Reshaping a minibinder against a Marinobacter Rho-binding antiterminator

The chosen site on the Rho-binding antiterminator from Marinobacter posed a mixed chemical problem. It combined a strand edge whose backbone offered hydrogen bonds, a stretch of nonpolar side chains, and charges of both signs nearby. A binder had to cover the greasy surface while finding partners for the polar groups it shielded from water. All structures and effects described here were computed, and none was confirmed by experiment.

Target sequence, possibly one domain of the protein: MTVSDDLHSATPGQILDRLREYEFKAQLLEVVYRDSAGQICTVHDVVRDIFSRAGQDFILLGRGIMLPFDRVLMLDGQPISGTFG

Starting minibinder, 93 residues: MSEEELDKAEEEYFKRNPGEPRYTMLIIEELGLEYKEVGDEIILDKEGSYYFLIWLNLFMKVAEEYEKLGIPYTTFKLMRAASKRLRKIMKAQ

The predicted pose of the binder on its target:
């Protein structure tokens, strides 16, 4: 079932809770993010850790890519509300 | 495209992509955006990234419109509607 929760209307906390579920299950997901050069990047990976530093949330992927949460644009085909900067 | 056709397209997509959905490639290919593969990553060039961000904005607008009008939707239906609108913008360029 691929139509469960709509991330485009989800709060940041709800999205982070979803990511913690992926981490717990070691479940592969598609992550779309904007890199420091402004380019759109996609990767398929697992979530290795989620942590906060200086009031910001970060996601560490299995391959070692560390993303500020506010750079994430989509998860498993679900756009994230309010992050298009 | 009719609602039935969109539902069928969604069903076919998930049949072809079991277990590891590649939603971004579907959009990239549908819109003809340029990309490169670096290891396991797909990276859009500057122009492709520009249009992808517009597409995301259109996705949110379509979702808002459908919710206000009470039109039921799937994520795939929203993606298709956003792509259709972006194509019109790209043709006007």
């Amino acid at each position: 079932m691929t139509v469960s929760d709509d991330l485009h209307s989800a709060t940041p906390g709800q999205i982070l809770d979803r990511l913690r579920e992926y981490e717990f299950k070691a479940q592969l997901l598609e992550v779309v993010y904007r890199d420091s050069a402004g380019q759109i990047c996609t990767v398929h990976d697992v979530v290795r850790d989620i942590f906060s530093r200086a009031g910001q949330d970060f996601i560490l992927l299995g391959r070692g890519i560390m993303l500020p949460f506010d750079r994430v644009l989509m998860l498993d085909g679900q756009p994230i509300s309010g992050t298009f900067g | 495209m009719s609602e039935e056709e969109l539902d069928k397209a969604e069903e076919e997509y998930f049949k072809r992509n079991p277990g590891e959905p590649r939603y971004t490639m579907l959009i990239i290919e549908e819109l003809g955006l340029e990309y490169k593969e670096v290891g396991d990553e797909i990276i859009l060039d500057k122009e492709g990234s520009y249009y992808f961000l517009i597409w995301l904005n259109l996705f949110m607008k379509v979702a808002e419109e459908y919710e206000k009008l009470g039109i039921p939707y799937t994520t795939f239906k929203l993606m298709r509607a956003a792509s259709k609108r972006l194509r019109k913008i790209m043709k006007a360029q």

In the starting model, the binder's second strand paired with the target backbone at Ile40 and Thr42. Its second helix met target Glu30, and its third helix lay across target Val32, Ile40, Leu73, Met74 and Pro79. Every edit below was to the binder, and each mutant was built on, and compared with, the best design to that point, called the current lead.

1. With p.Pro21Tyr + p.Leu53Glu, the modelled interaction got stronger than in the starting design. In the loop before the second helix, Tyr21 kept the backbone hydrogen bond that proline had made to target His44. In the third helix, Leu53 had simply rested against target Ile40, whereas Glu53 held that contact and added a salt bridge to target Arg34. Glutamate probably suited this border because its methylenes could cover a nonpolar neighbor while its carboxylate reached the charge, although the two edits were not tested apart. Both were carried forward as the current lead.

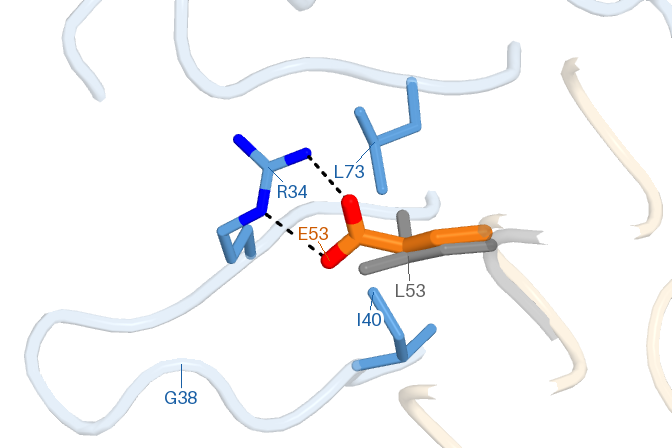
The p.Leu53Glu edit beside target Arg34, Gly38, Ile40 and Leu73, with the old side chain in gray, the new one in orange and target residues in blue. Only one of the repeated predictions is pictured each time, with dashes for its possible hydrogen bonds; the description keeps to bonds found in a majority of the models.

2. The pair p.Tyr21Phe + p.Glu53Asp left predicted affinity essentially unchanged. Phe21 preserved the loop's backbone bond to target His44, and the shorter Asp53 still paired with target Arg34 but no longer reached Ile40. This suggested that the tyrosine hydroxyl was dispensable and that charge mattered more than length at position 53. The current lead stayed.

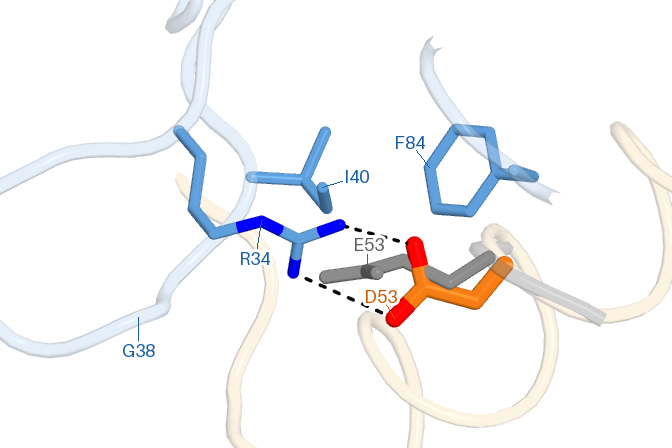
The p.Glu53Asp edit with target Arg34, Gly38, Ile40 and Phe84.

3. For p.Phe14Leu + p.Glu67Ile, the modelled interface held about level. Position 14, in the first helix, had no consistent contact with the target as either residue. In the third helix, Glu67 had only grazed target His8, while Ile67 settled against Ser4, Leu7 and His8. Extra nonpolar contact near the target's amino terminus apparently bought little, and neither edit was kept.

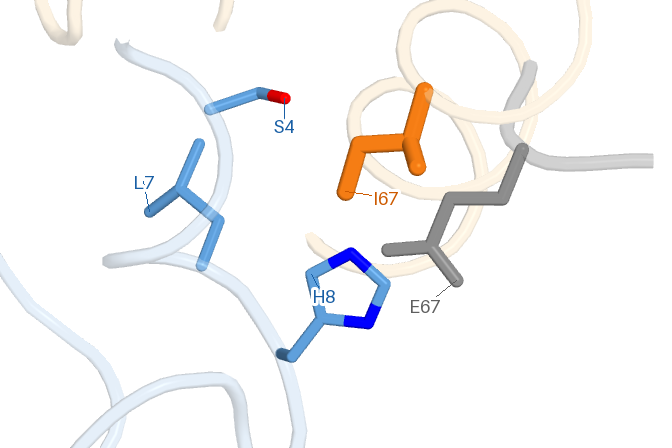
The p.Glu67Ile edit with target Ser4, Leu7 and His8.

4. Introducing p.Lys15Tyr + p.Leu56Ile made no real difference to predicted binding. Lys15 in the first helix had brushed target Asp5, and tyrosine found no regular partner. In the third helix, Leu56 had touched target Leu73 and Pro79, but isoleucine, which branches closer to the backbone, retained only Pro79. The position seemed to tolerate another aliphatic residue of the same size. The current lead was retained.

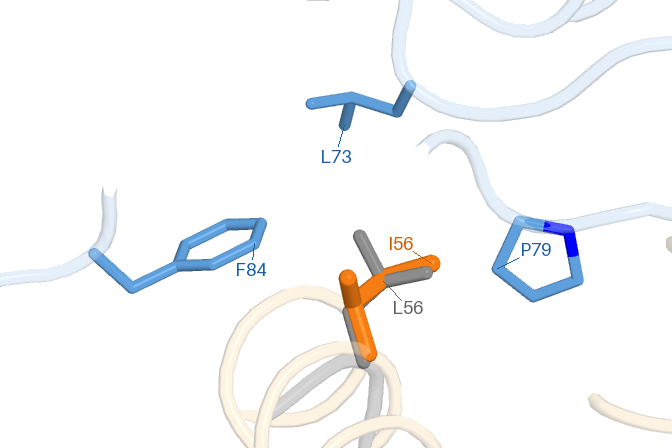
The p.Leu56Ile edit with target Leu73, Pro79 and Phe84.

5. The combination p.Leu44Met + p.Phe52Asn was predicted to weaken binding severely. No reliable bound arrangement emerged, so only the original contacts could be read. Leu44, in the second strand, had lain against target Ile40 and made backbone bonds to Gln39 and Ile40. Phe52, in the third helix, had covered target Val32, Ile40 and Met74. A small polar amide would be a poor cover for that greasy patch, though the more flexible methionine may also have loosened the strand. Both edits were dropped.

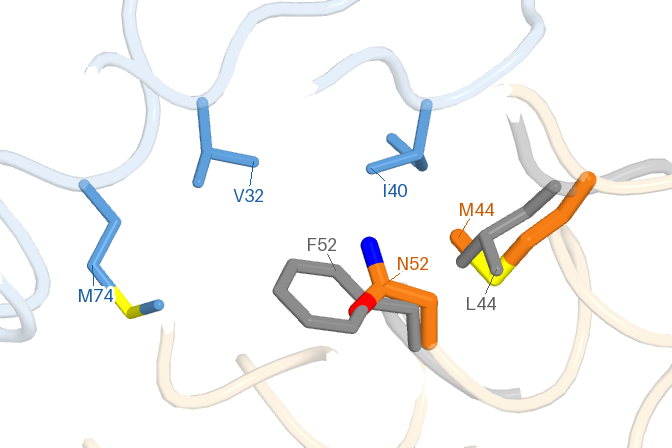
The p.Phe52Asn and p.Leu44Met edits, superposed on the current lead's pose, with target Val32, Ile40 and Met74.

6. Predicted affinity was higher with p.Glu20Lys + p.Phe52Tyr. Glu20, in the loop before the second helix, had hardly reached target His44, whereas Lys20 lay against it. Tyr52 stayed on target Val32 and Ile40 and exchanged Met74 for Leu73. Nearby, binder Tyr21 gave up its backbone bond to His44 and gained contact with target Thr42 and Val43, while binder Arg22 gained a backbone bond to target Glu30. Removing an acid near Glu30 may have helped the loop settle, and tyrosine preserved the aromatic cover, but the credit could not be divided. This mutant became the current lead.

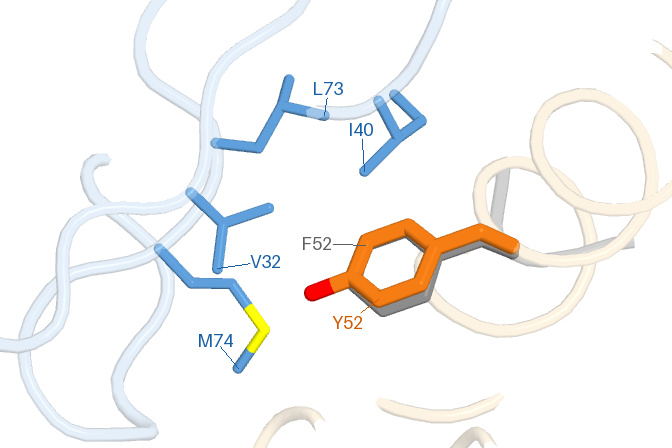
The p.Phe52Tyr edit with target Val32, Ile40, Leu73 and Met74.

7. The edits p.Lys20Arg + p.Tyr52Glu made the modelled interface deteriorate sharply. Arg20 only skimmed target Glu30 and His44, losing the closer fit of lysine. Glu52 retained target Ile40 but left Val32 and Leu73. The likeliest cost was replacing a ring with a carboxylate on a nonpolar surface, in keeping with the asparagine in mutant 5, although both mutants carried a second edit. The current lead stood.

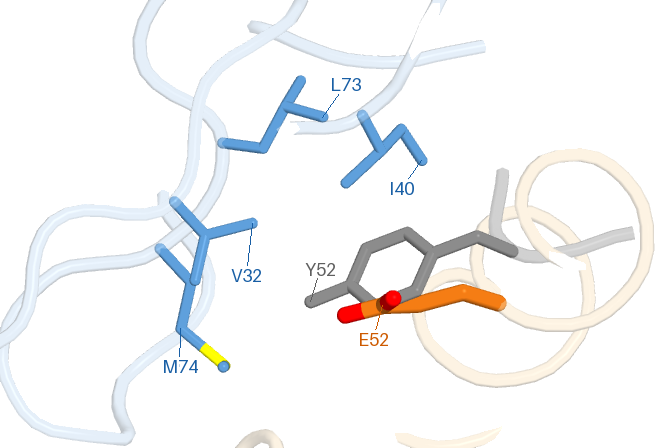
The p.Tyr52Glu edit with target Val32, Ile40, Leu73 and Met74.

8. In p.Asp40Asn + p.Phe59Tyr, the modelled interaction got weaker. Asp40, in the loop before the binder's second strand, had formed a salt bridge with target Arg63, and neutral asparagine merely touched that arginine. In the third helix, Tyr59 kept the phenylalanine's contact with target Pro79 and added His8, while binder Tyr52 lost target Leu73 and binder Trp55 lost Met74. Either the missing charge or the shifted helix contacts could have been responsible. Neither edit went forward.

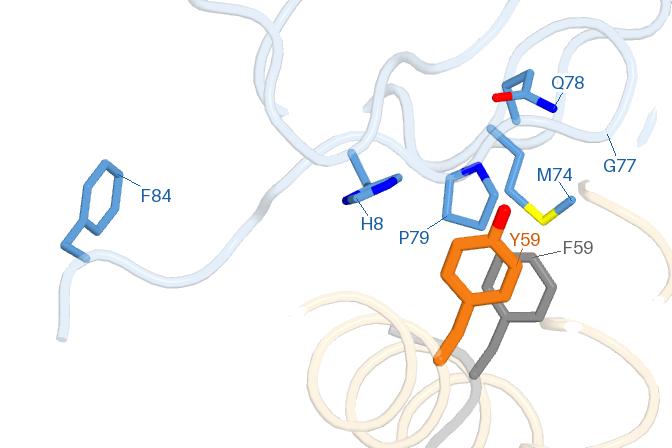
The p.Phe59Tyr edit with target His8, Met74, Gly77, Gln78, Pro79 and Phe84.

9. Predicted affinity was lower for p.Leu56Phe + p.Tyr73Asp. Phe56 kept the leucine's contacts with target Leu73 and Met74 and also reached Pro79. Binder Tyr73, in the loop after the third helix, had lain on target Phe84 and Gly85 and hydrogen-bonded to the Gly85 backbone, whereas aspartate made only a glancing contact with target Thr2. Losing that hold on the target's tail was a plausible cause, though the larger ring at 56 might have contributed. The mutant was set aside.

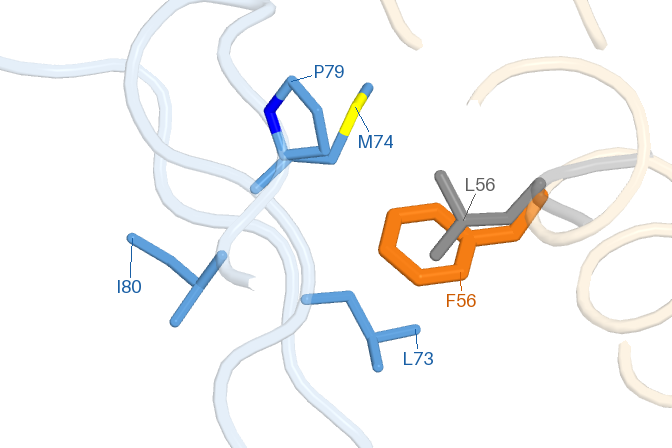
The p.Leu56Phe edit with target Leu73, Met74, Pro79 and Ile80.

10. With p.Tyr23Trp + p.Ser49Ala, the modelled interaction became much weaker. In the second helix, Trp23 preserved the tyrosine's contacts with target Glu30, Asp76 and Gly77 and added a hydrogen bond to the Asp76 backbone. In the third helix, Ala49 still touched target Ile40 but lost the serine's bond to its backbone and the contact with Gln39. Binder Leu44 also lost its backbone bond to Gln39. The serine hydroxyl may therefore have secured this end of the strand pairing, although a cost from the bulkier tryptophan could not be excluded. Both edits were discarded.

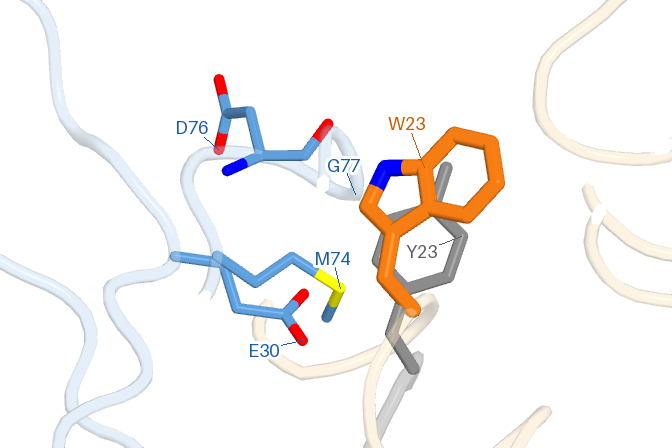
The p.Tyr23Trp edit with target Glu30, Met74, Asp76 and Gly77.

11. The modelled interface deteriorated badly under p.Asp40Ile + p.Ile42Pro. Isoleucine at binder position 40 gave up the salt bridge to target Arg63 and found no lasting replacement. Pro42, in the second strand, still showed backbone bonding with target Thr42 and now also pressed against it, but proline has no amide hydrogen to donate and fits strands poorly. Binder Lys20 and Tyr21 lost contacts too, suggesting that the disturbance spread to the neighboring loop. The current lead remained.

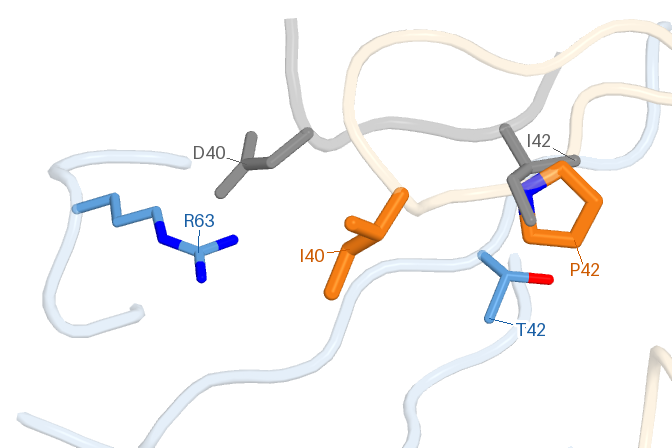
The p.Ile42Pro and p.Asp40Ile edits with target Thr42 and Arg63.

12. The pair p.Tyr21His + p.Tyr52Phe was predicted to weaken binding. His21 touched target Thr42, Val43 and His44 just as tyrosine had. Phe52 kept target Val32 and Ile40 but lost Leu73, and binder Trp55 and Leu56 both lost target Met74. Reversing half of mutant 6 hinted that tyrosine seated the third helix better, but the smaller, more polar ring at 21 prevented a clean test. Neither edit was adopted.

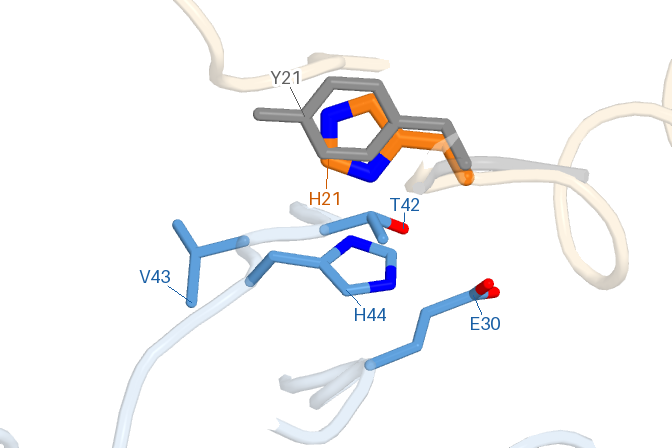
The p.Tyr21His edit with target Glu30, Thr42, Val43 and His44.

13. With p.Phe59Tyr + p.Met60Tyr, predicted affinity dropped. Both third-helix positions kept target Pro79 and gained His8, and Tyr60 added hydrogen bonds to the target backbone at Ile80 and Ser81. However, binder Tyr52 lost target Leu73 and binder Leu56 lost Met74. The added bulk may have nudged the helix off its seat, as might also have happened with Tyr59 in mutant 8. The current lead was kept.

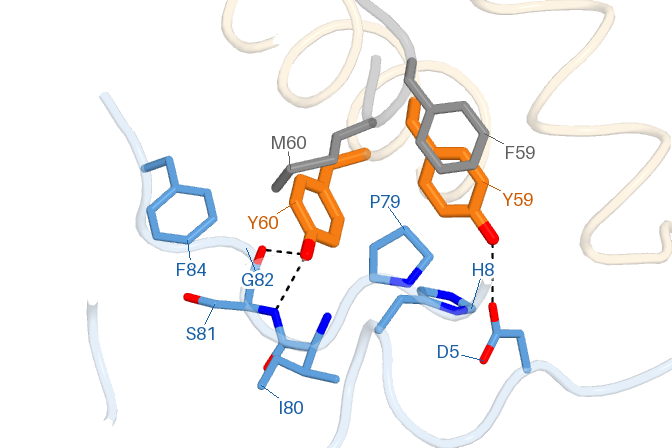
The p.Met60Tyr and p.Phe59Tyr edits with target Asp5, His8, Pro79, Ile80, Ser81, Gly82 and Phe84.

14. For p.Ile43Phe + p.Glu67Gln, the modelled interface deteriorated. In the second strand, Ile43 had touched target Gln39 and Cys41, while phenylalanine kept only Cys41. Gln67 replaced a faint contact with target Leu7 by a hydrogen bond to His8. Since position 67 had accepted isoleucine in mutant 3, the loss of a beta-branched strand residue at 43 was the more tempting explanation, though an unproven one. The edits were not retained.

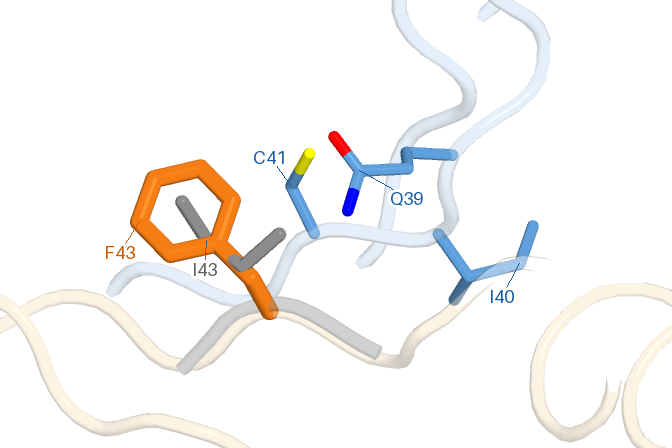
The p.Ile43Phe edit with target Gln39, Ile40 and Cys41.

15. Predicted affinity was far lower with p.Ile42Thr + p.Asp45Pro. The new threonine kept the strand's backbone pairing with target Thr42, and Pro45, in the following loop, grazed target Gln39 much as aspartate had. These local contacts did not explain the loss. The binder shifted as a whole, however, and its Lys20 and Tyr21 lost contacts, so a less hydrophobic strand or a stiffer loop may have altered its shape. The current lead stayed in place.

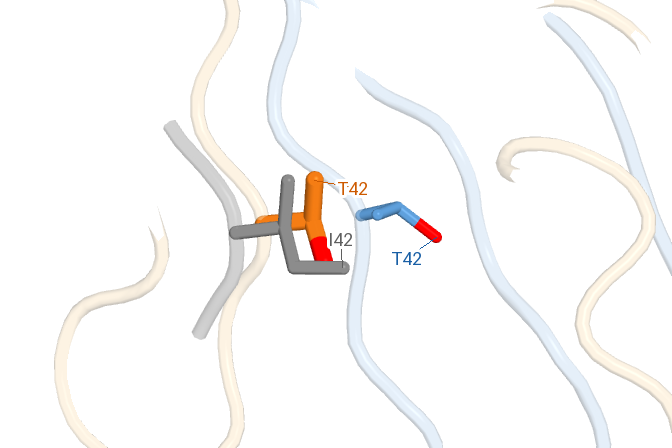
The binder's p.Ile42Thr edit with target Thr42.

16. The edits p.Tyr23Lys + p.Trp55Asp were predicted to weaken binding drastically. The complex could not be modelled with confidence, leaving no new contacts to inspect. Tyr23 had spread over target Glu30, Asp76 and Gly77, and Trp55, in the third helix, had rested on target Met74. Although lysine might seem suited to those acids, swapping both rings for charged side chains probably removed important packing, perhaps within the binder too. Neither edit was carried forward.

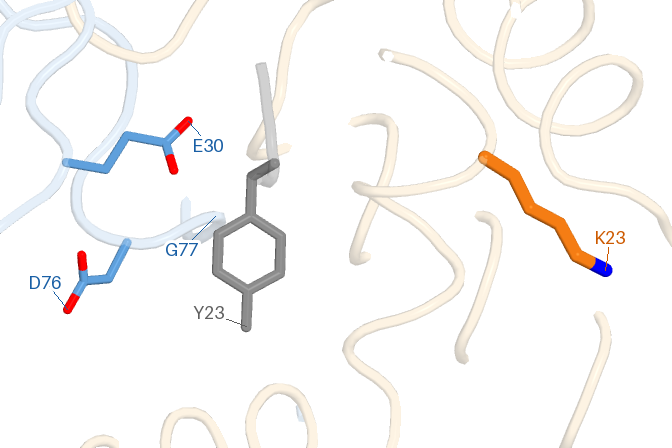
The p.Tyr23Lys edit, superposed on the current lead's pose, with target Glu30, Asp76 and Gly77.

The best design overall was mutant 6, carrying p.Glu20Lys + p.Pro21Tyr + p.Phe52Tyr + p.Leu53Glu. Its interface was modelled with confidence, and its predicted binding was far stronger than that of the starting design.

Final sequence: MSEEELDKAEEEYFKRNPGKYRYTMLIIEELGLEYKEVGDEIILDKEGSYYYEIWLNLFMKVAEEYEKLGIPYTTFKLMRAASKRLRKIMKAQ

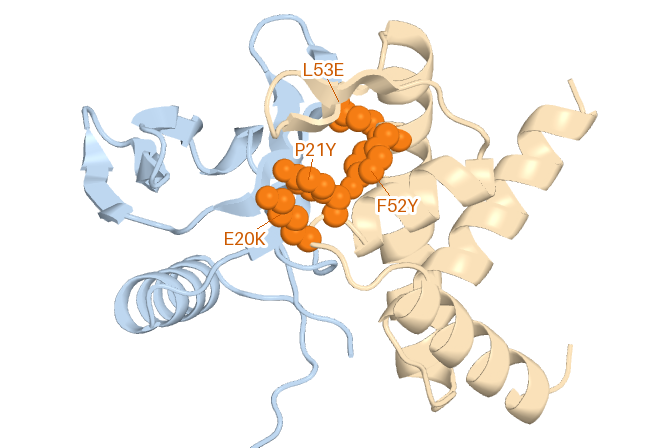
The whole final complex, with the target in pale blue, the binder in pale orange and the side chains that differ from the start as orange spheres.

Because edits always came in pairs, preferences at single positions remained inferences. The predictions favored an undisturbed binder strand, with Ile42, Ile43 and Leu44 running along target Gln39 to Thr42 and the Ser49 hydroxyl bonded to the target Ile40 backbone. They favored an aromatic residue at binder 52, tyrosine in the best design, over target Val32, Ile40 and Leu73, flanked by Trp55, an aliphatic residue at 56, Phe59 and Met60 across target Met74 and Pro79.

Around that core, the models preferred acids at binder 53 and 40, facing target Arg34 and Arg63. They also favored Lys20 and a tyrosine or phenylalanine at 21 near target His44, Tyr23 beside target Glu30 and Asp76, and Tyr73 on the target's tail. The changes to avoid, on these predictions, were small polar or charged replacements for interface aromatics, proline in or just after the pairing strand, and larger rings along the third helix, whose added contacts came with the loss of existing ones.